Biochemist: The target is a bacterial Ig domain-containing protein, numbered in order along the chain: MARFPTLGPGDKVRDKHLPDRLTEESLDSSYAPVSRAAKNPDEIAVGAITRSANGAATGFSVVWDDGATGVFVGTESTTTPGAIDSYTVTHVLGGVTTTYTQPALTRNASGAVTARPAMTVS
The starting binder is a nanobody, also numbered straight along its chain: DVQLVESGGGLVQPGGSLRLSCAASESLIRSYNMAWYRQGPGEQRELVAVITIGGSTFYADSVKGRFTISRDNAKNMVYLLMSNLRPEDTAVYYCNRFRRGPWGQGTQVTVSS

Computed backbone of the complex, before any changes:
């Protein structure tokens, strides 16, 4: 069965020689929500937030959409007090732990982020 | 297509108890982390309690030790048992998936002598 999706900004152009293996809906429903939440862990935070003297959120519990639980641990910037430079957030489901790591951000002299290294998964 | 119906609210004296109920579709109850929220007059809606798919629970500090969230997947129900109620617990209470909308009508809880 052939499908011809409506193209918009950012949409992939589908080659008719490819099988119906990747639809936008299929990828989003099974893949993107966990990795997107790992990039925005404050959206899944629950309970109390541990803060540094400068107000940086250095620790909190998380609840993932699939029912997994986990812990966020942030490392405060040494050059931009109150900012988080790197973090980990864990995904624990069925006794299996997956760790998402945001490596340290690159900042300019005013403290603004100029690069965000890709997340690693372990 | 998601139906969430909150009930069990009412007028109660300080120190009293109420149990709120949330009727939802089977797929919502079994498949999602569920939560109770509340919104007081002129306030933003705030998270009260979460129960995960696996049954782990989390509570706002303001209600910890007084409120208990539970779920009954067989009956497609989520509950909030509220004990030792205080005037500051007065709000419209909403049930939903954790961090999801849309919102139902809610159920009013009023704590007043």
């Amino acid at each position: 069965m052939a499908r011809f999706p409506t193209l918009g900004p950012g949409d992939k152009v589908r080659d008719k020689h490819l099988p119906d293996r990747l639809t936008e809906e299929s990828l989003d429903s099974s893949y993107a929500p966990v990795s997107r939440a790992a990039k925005n862990p404050d959206e899944i935070a629950v309970g109390a937030i541990t803060r540094s003297a400068n107000g940086a959120a250095t620790g909190f519990s998380v609840v993932w959409d699939d029912g997994a639980t986990g812990v966020f641990v942030g490392t405060e910037s040494t050059t931009t007090p109150g900012a988080i430079d790197s973090y980990t957030v864990t995904h624990v489901l069925g006794g299996v732990t997956t760790t998402y790591t945001q490596p340290a951000l690159t900042r300019n002299a005013s403290g603004a982020v100029t690069a965000r290294p890709a997340m690693t998964v372990s | 297509d998601v139906q969430l119906v909150e009930s069990g609210g009412g007028l109660v004296q300080p120190g009293g108890s109420l149990r709120l109920s949330c009727a939802a579709s089977e797929s919502l109850i079994r498949s999602y982390n569920m939560a109770w929220y509340r919104q007081g007059p002129g306030e933003q809606r705030e998270l009260v309690a979460v129960i995960t798919i696996g049954g782990s629970t989390f509570y706002a500090d303001s209600v910890k030790g007084r409120f208990t969230i539970s779920r009954d997947n067989a009956k497609n129900m989520v509950y909030l048992l509220m004990s030792n109620l205080r005037p500051e617990d007065t709000a419209v209470y909403y049930c939903n998936r954790f961090r999801r909308g849309p919102w139902g009508q809610g159920t009013q809880v009023t704590v007043s002598s």
Everything said here about structure or binding is a computed prediction that no experiment has tested.

Biochemist: Is the interaction with the target likely to be reinforced by Arg30Ser in CDR1, Gly55Asp in CDR2, and Phe98Leu and Arg100Tyr in CDR3? The incumbent is the starting design, and the model can't settle how it sits, so I can't say what the old residues touch.

Structural biologist: No, likely undermined. The mutant is predicted to bind worse, so the starting design stays. Its placement is equally unsettled, so contacts explain nothing, and four mutations together leave none to blame.

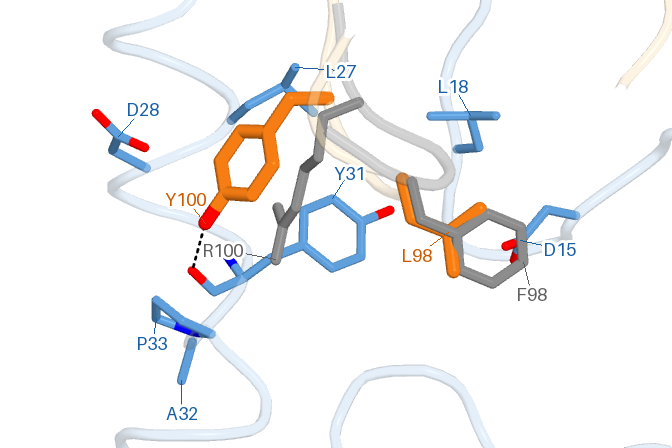
Phe98Leu and Arg100Tyr near target residues Asp15, Leu18, Leu27, Asp28, Tyr31, Ala32 and Pro33, with the old side chains gray, the new ones orange and the target blue. In every panel, a dashed line is a polar contact in that particular model; the text counts only contacts that most of the models share.

Biochemist: Kindly let me know what you would expect Phe98Leu alone to do to the strength of binding, if anything. What Phe98 touches in the incumbent is still unclear.

Structural biologist: Probably weaken it; the predicted loss is plain, and the incumbent stays. Leucine is still greasy but smaller and not aromatic, which may matter here. Without a trustworthy placement, that is only a guess.

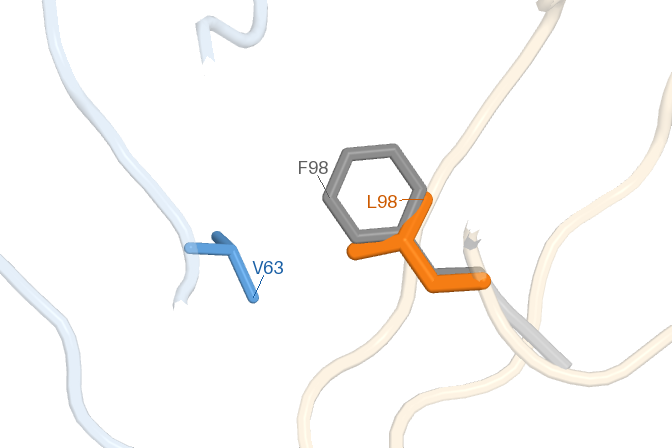
Phe98Leu near target residue Val63.

Biochemist: Is binding lost with Val50Phe, Ile53Leu, Ser56Tyr and Tyr59Phe, all in CDR2? Again, the old contacts can't be read.

Structural biologist: Yes, binding declines, by prediction, and the incumbent is kept. The mutant has no reliable contacts either. Two of the changes add considerable bulk, which may fit poorly, but nothing here separates the four.

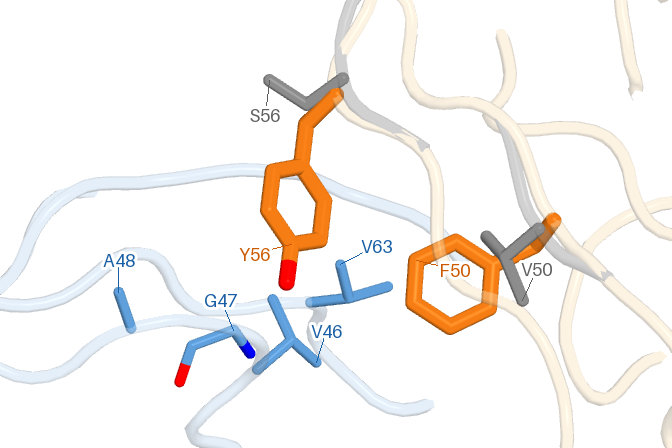
Val50Phe and Ser56Tyr near target residues Val46, Gly47, Ala48 and Val63.

Biochemist: Is the interaction likely to be reinforced by Arg99Tyr in CDR3? Arg99 has no dependable contacts in the incumbent.

Structural biologist: No, likely undermined. The mutant is predicted to be plainly worse, and the starting design remains. Tyrosine gives up arginine's positive charge, a possible cause, though the unsettled placement can't confirm it.

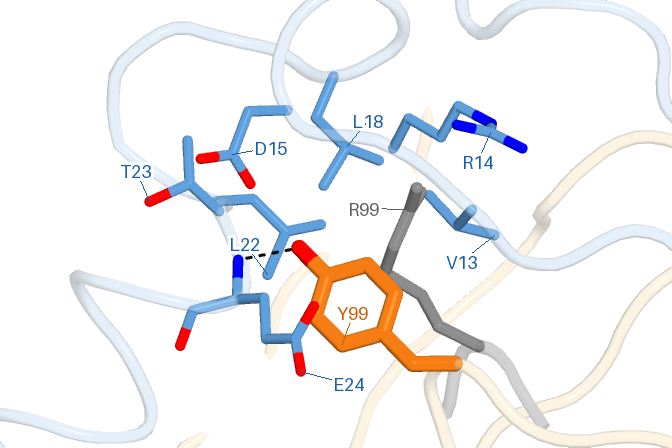
Arg99Tyr near target residues Val13, Arg14, Asp15, Leu18, Leu22, Thr23 and Glu24.

Biochemist: What would you expect Ile29Val and Tyr32His in CDR1, Thr52Ser in CDR2 and Gly101Leu in CDR3 to do to the strength of binding, if anything? The old residues' contacts remain unknown.

Structural biologist: Probably strengthen it. This mutant is predicted to be better and becomes the incumbent, now with a readable interface. Leu101 rests against the target's Leu27, His32 lightly meets Tyr31, and Ser52 grazes Val63, Gly67 and Thr69. Val29 has no steady contact. Leu101's new greasy contact may help, but the four mutations came together.

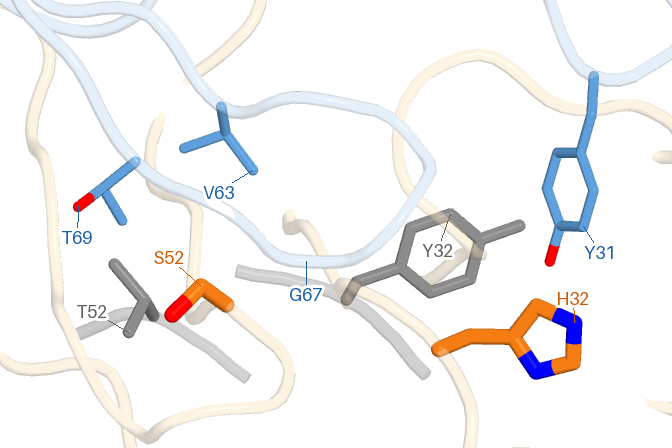
Thr52Ser and Tyr32His near target residues Tyr31, Val63, Gly67 and Thr69.

Biochemist: Is binding lost with Asn33Thr, Ser52Thr, Phe98Asp and Arg100Pro? In the incumbent, Asn33 sits against the target's Val63 and its side chain hydrogen-bonds to the backbone of Trp64. Ser52 lightly meets Val63, Gly67 and Thr69. Phe98 nestles among Ile44, Val46 and Val63, while Arg100 lies against Tyr31 and forms a salt bridge with Asp65.

Structural biologist: Yes, binding declines steeply in the prediction, and the incumbent stays. No new contacts can be trusted. Aspartate puts a charge where Phe98 met greasy residues, and proline can't make Arg100's salt bridge. Either could contribute, but the set can't be divided.

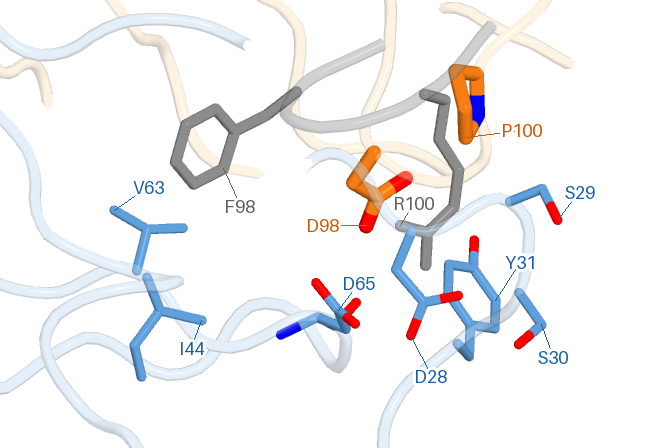
Arg100Pro and Phe98Asp near target residues Asp28, Ser29, Ser30, Tyr31, Ile44, Val63 and Asp65.

Biochemist: Is the interaction likely to be reinforced by Asn33His, Ser56Asp and Arg99Gly? Asn33 has the contacts just described, and Ser56 grazes the target's Thr69. Arg99 lies along Glu43 and Ile44, hydrogen-bonds to Glu43's backbone, and pairs with the charges of Glu43 and Asp65.

Structural biologist: No, likely undermined, and by a wide margin. The incumbent stays, as the mutant has no dependable placement. Glycine has no side chain to replace Arg99's charge pairing, a likely part of the loss, though the other two mutations may share it.

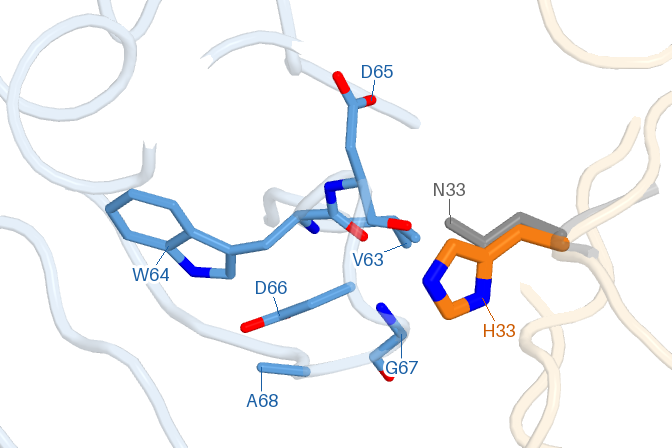
Asn33His near target residues Val63, Trp64, Asp65, Asp66, Gly67 and Ala68.

Biochemist: What would you expect Phe58Tyr, Tyr59Trp and Arg99Lys to do to the strength of binding, if anything? Phe58, in CDR2, covers the target's Val46, Ser61, Val63 and Thr69. Tyr59 only skims Gly47 and Ala48, and Arg99 is as before.

Structural biologist: Probably weaken it severely, so the incumbent is kept. The new contacts are unreadable. Tyr58 brings a polar hydroxyl to a largely greasy patch, which may cost something, but the prediction doesn't say which mutation matters most.

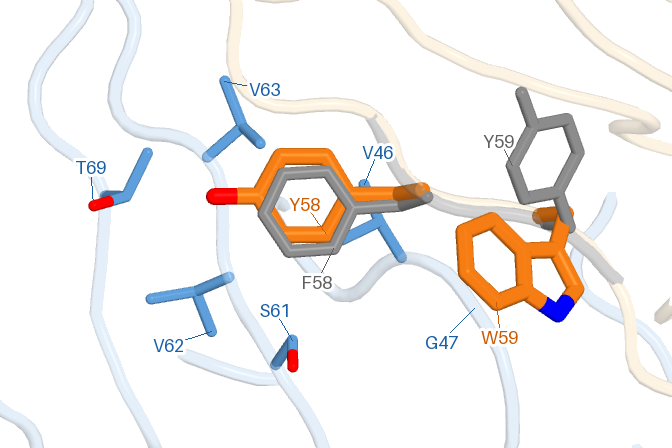
Phe58Tyr and Tyr59Trp near target residues Val46, Gly47, Ser61, Val62, Val63 and Thr69.

Biochemist: Is binding lost with Leu28Ile and Arg30Ser in CDR1 and Gly55Asp in CDR2? None of the old residues holds a steady contact with the target.

Structural biologist: No, it's gained, according to the prediction, and this mutant is the new incumbent. The replacements make no steady contact either. The binder shifts on the target, and its framework Arg45 loses a salt bridge with Glu24. The contacts don't explain the gain.

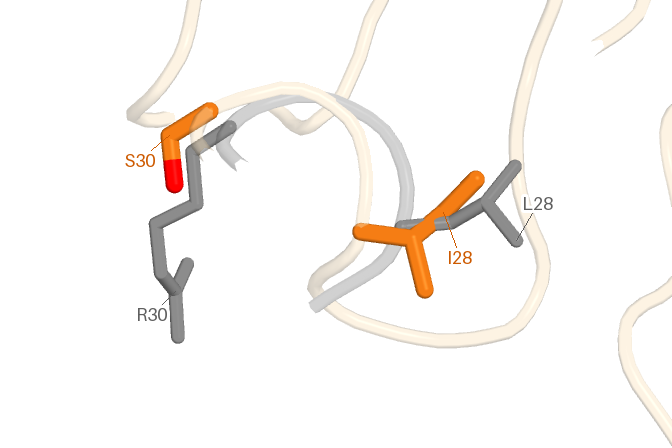
Leu28Ile and Arg30Ser, with no target residue close enough to be drawn.

Biochemist: Is the interaction likely to be reinforced by Ser52Thr, Phe98Leu and Leu101Gly? Ser52 still grazes the target's Val63, Gly67 and Thr69, and Phe98 still sits among Ile44, Val46 and Val63. Leu101 now lightly meets Leu18 and Asp20.

Structural biologist: No, likely undermined, with a large predicted loss. The incumbent stays, and the mutant's contacts can't be read. Both CDR3 mutations remove greasy surface, a plausible cause, but Ser52Thr came with them.

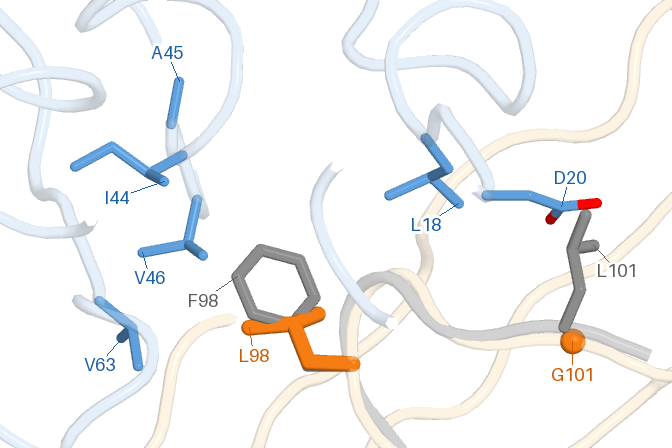
Phe98Leu and Leu101Gly near target residues Leu18, Asp20, Ile44, Ala45, Val46 and Val63.

Biochemist: What would you expect Ser56Gly, Phe98Leu and Arg99Lys to do to the strength of binding, if anything? Ser56 grazes the target's Thr69, and Phe98 is unchanged. Arg99 touches Ile44, hydrogen-bonds to Glu43's backbone and forms a salt bridge with Asp65.

Structural biologist: Probably weaken it a great deal; the incumbent holds. This time the contacts are readable. Gly56 still grazes Thr69. Leu98 keeps Val46 and Val63 but loses Ile44, and Lys99 keeps everything except the salt bridge with Asp65. The binder also shifts: Ser52 and Phe58 gain contacts around Gly67 and Gly47, while Val50 loses Val46, Phe58 loses Val63 and Asp61 loses Ala48. Lost greasy contact and charge pairing may both count.

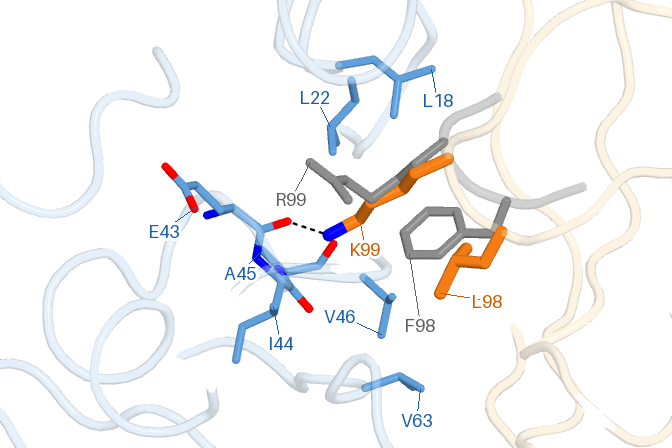
Arg99Lys and Phe98Leu near target residues Leu18, Leu22, Glu43, Ile44, Ala45, Val46 and Val63.

Biochemist: Is binding lost with Val50Asn, Phe58Leu, Phe98Tyr and Arg99Pro? Val50 rests on the target's Val46, and Phe58 covers Val46, Ser61, Val63 and Thr69. Phe98 and Arg99 keep the contacts just described.

Structural biologist: Yes, binding declines sharply in the prediction, and the incumbent is retained. The new placement is unreliable. Asparagine is polar where valine met valine, and proline lacks arginine's charge; these may add up, but no single culprit emerges.

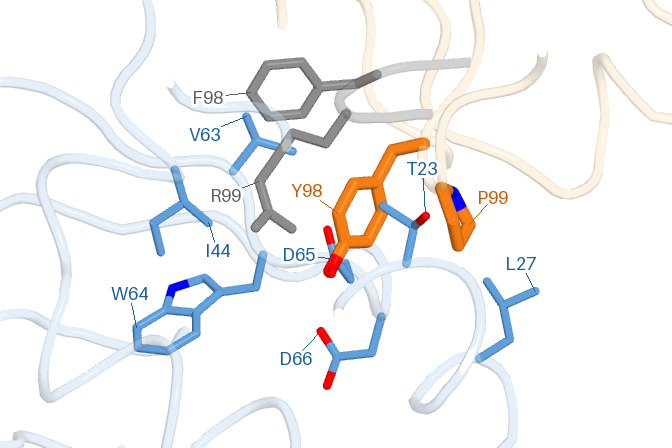
Phe98Tyr and Arg99Pro near target residues Thr23, Leu27, Ile44, Val63, Trp64, Asp65 and Asp66.

Biochemist: Is the interaction likely to be reinforced by Tyr59Pro alone? Tyr59 only skims the target's Gly47 and Ala48.

Structural biologist: Yes, likely reinforced, and this mutant becomes the incumbent. Pro59 skims the same two residues. The gains lie elsewhere: Ser52 now rests on Val63, Asp61's side chain hydrogen-bonds to Ile49's backbone, and Arg99 reaches Pro19. Proline's rigidity may help hold the loop, but that is an inference.

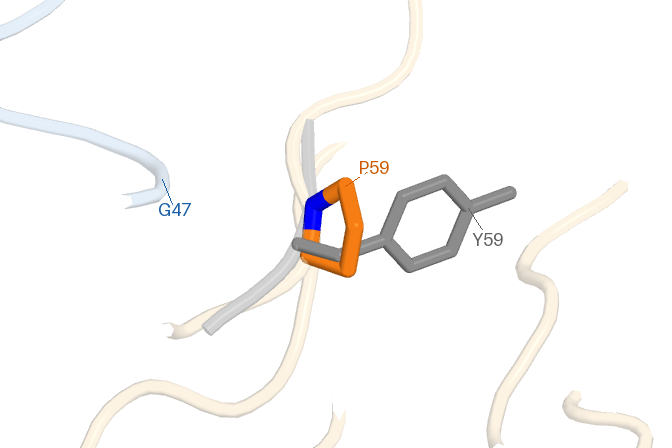
Tyr59Pro near target residue Gly47.

Biochemist: What would you expect Asn33Ile, Val50Phe and Ile53Glu to do to the strength of binding, if anything? Asn33 touches the target's Val63 and hydrogen-bonds to Trp64's backbone, Val50 rests on Val46, and Ile53 lies against Gly67.

Structural biologist: Probably weaken it heavily, so the incumbent stays. No new contacts are dependable. Isoleucine's side chain can't form Asn33's hydrogen bond, one likely cost among three inseparable mutations.

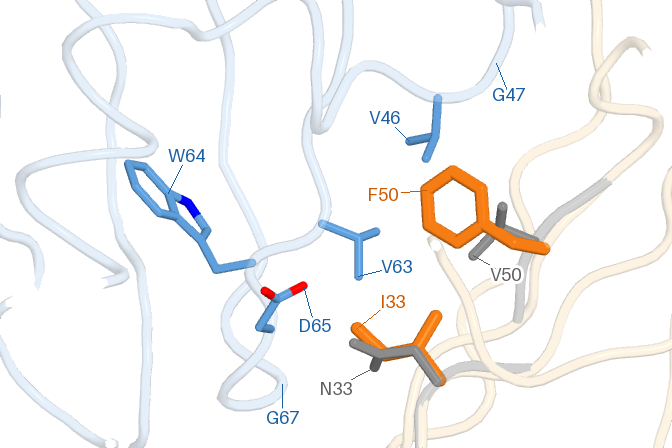
Asn33Ile and Val50Phe near target residues Val46, Gly47, Val63, Trp64, Asp65 and Gly67.

Biochemist: Is binding lost with Val50Gly, Ser52Leu, Phe98Leu and Leu101Phe? Val50 rests on the target's Val46, Ser52 on Val63 and Leu101 on Arg21, while Phe98 still fills in among Ile44, Val46 and Val63.

Structural biologist: Yes, binding declines by a large predicted margin, and the incumbent remains. The mutant's contacts are unclear. Several side chains change size at once, which may upset the fit, but the blame can't be assigned.

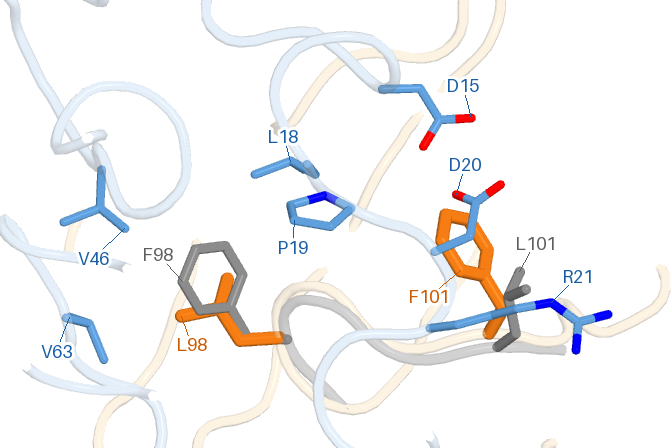
Leu101Phe and Phe98Leu near target residues Asp15, Leu18, Pro19, Asp20, Arg21, Val46 and Val63.

Biochemist: Is the interaction likely to be reinforced by Phe98Glu alone? Phe98 has its usual neighbors, the target's Ile44, Val46 and Val63.

Structural biologist: No, likely undermined, and badly. The incumbent stays, and the mutant has no trustworthy placement. With only one mutation, the loss belongs to this position: a negative charge probably suits those greasy neighbors poorly.

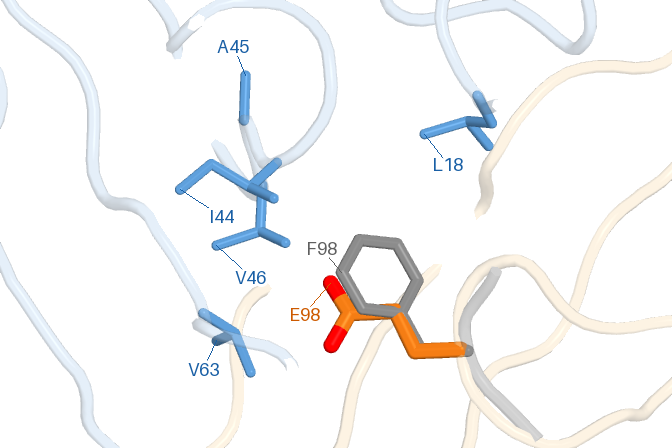
Phe98Glu near target residues Leu18, Ile44, Ala45, Val46 and Val63.

Biochemist: Which design is the overall best, then?

Structural biologist: The Tyr59Pro mutant, which also carries Leu28Ile, Ile29Val, Arg30Ser, Tyr32His, Thr52Ser, Gly55Asp and Gly101Leu. It is predicted to bind far better than the starting design, with a confidently modelled interface. Its sequence is: DVQLVESGGGLVQPGGSLRLSCAASESIVSSHNMAWYRQGPGEQRELVAVISIGDSTFPADSVKGRFTISRDNAKNMVYLLMSNLRPEDTAVYYCNRFRRLPWGQGTQVTVSS

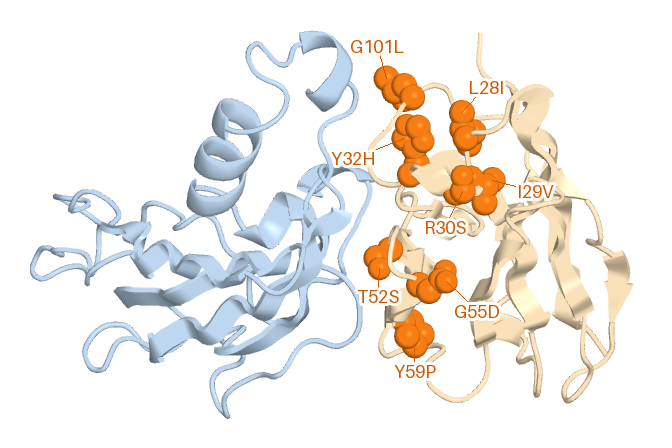
The whole final complex, with the target pale blue, the binder pale orange and the side chains that differ from the start as orange spheres.

Biochemist: What does this target want from a binder?

Structural biologist: Above all, the predictions favor a large, greasy aromatic at binder position 98, against the target's Ile44, Val46 and Val63. Glutamate alone is predicted to be ruinous there, and leucine alone was worse from the start. Phe58 and Val50 extend that greasy surface; their replacements fared badly, but always in company.

Next comes positive charge facing Asp65. Arg99 and Arg100 both pair with it, and Arg99 also hydrogen-bonds to Glu43's backbone. Tyrosine alone at 99 was worse, and lysine failed only alongside other mutations, so arginine is the safer choice. Position 33 seems to want a side chain that can hydrogen-bond to Trp64's backbone, as asparagine does, and 52 a small one, such as serine. Ile53 against Gly67 and Leu101 against Arg21 are worth keeping, with less certainty.

The framework helps too: Glu46 pairs with the target's Lys12, Arg45 and Leu47 make backbone-to-backbone hydrogen bonds with Asp15 and Val13, and Asp61 bonds to Ile49's backbone. Proline is favored at 59. The predictions advise against putting charge into the greasy patch, giving up the arginines, or changing several contact residues at once.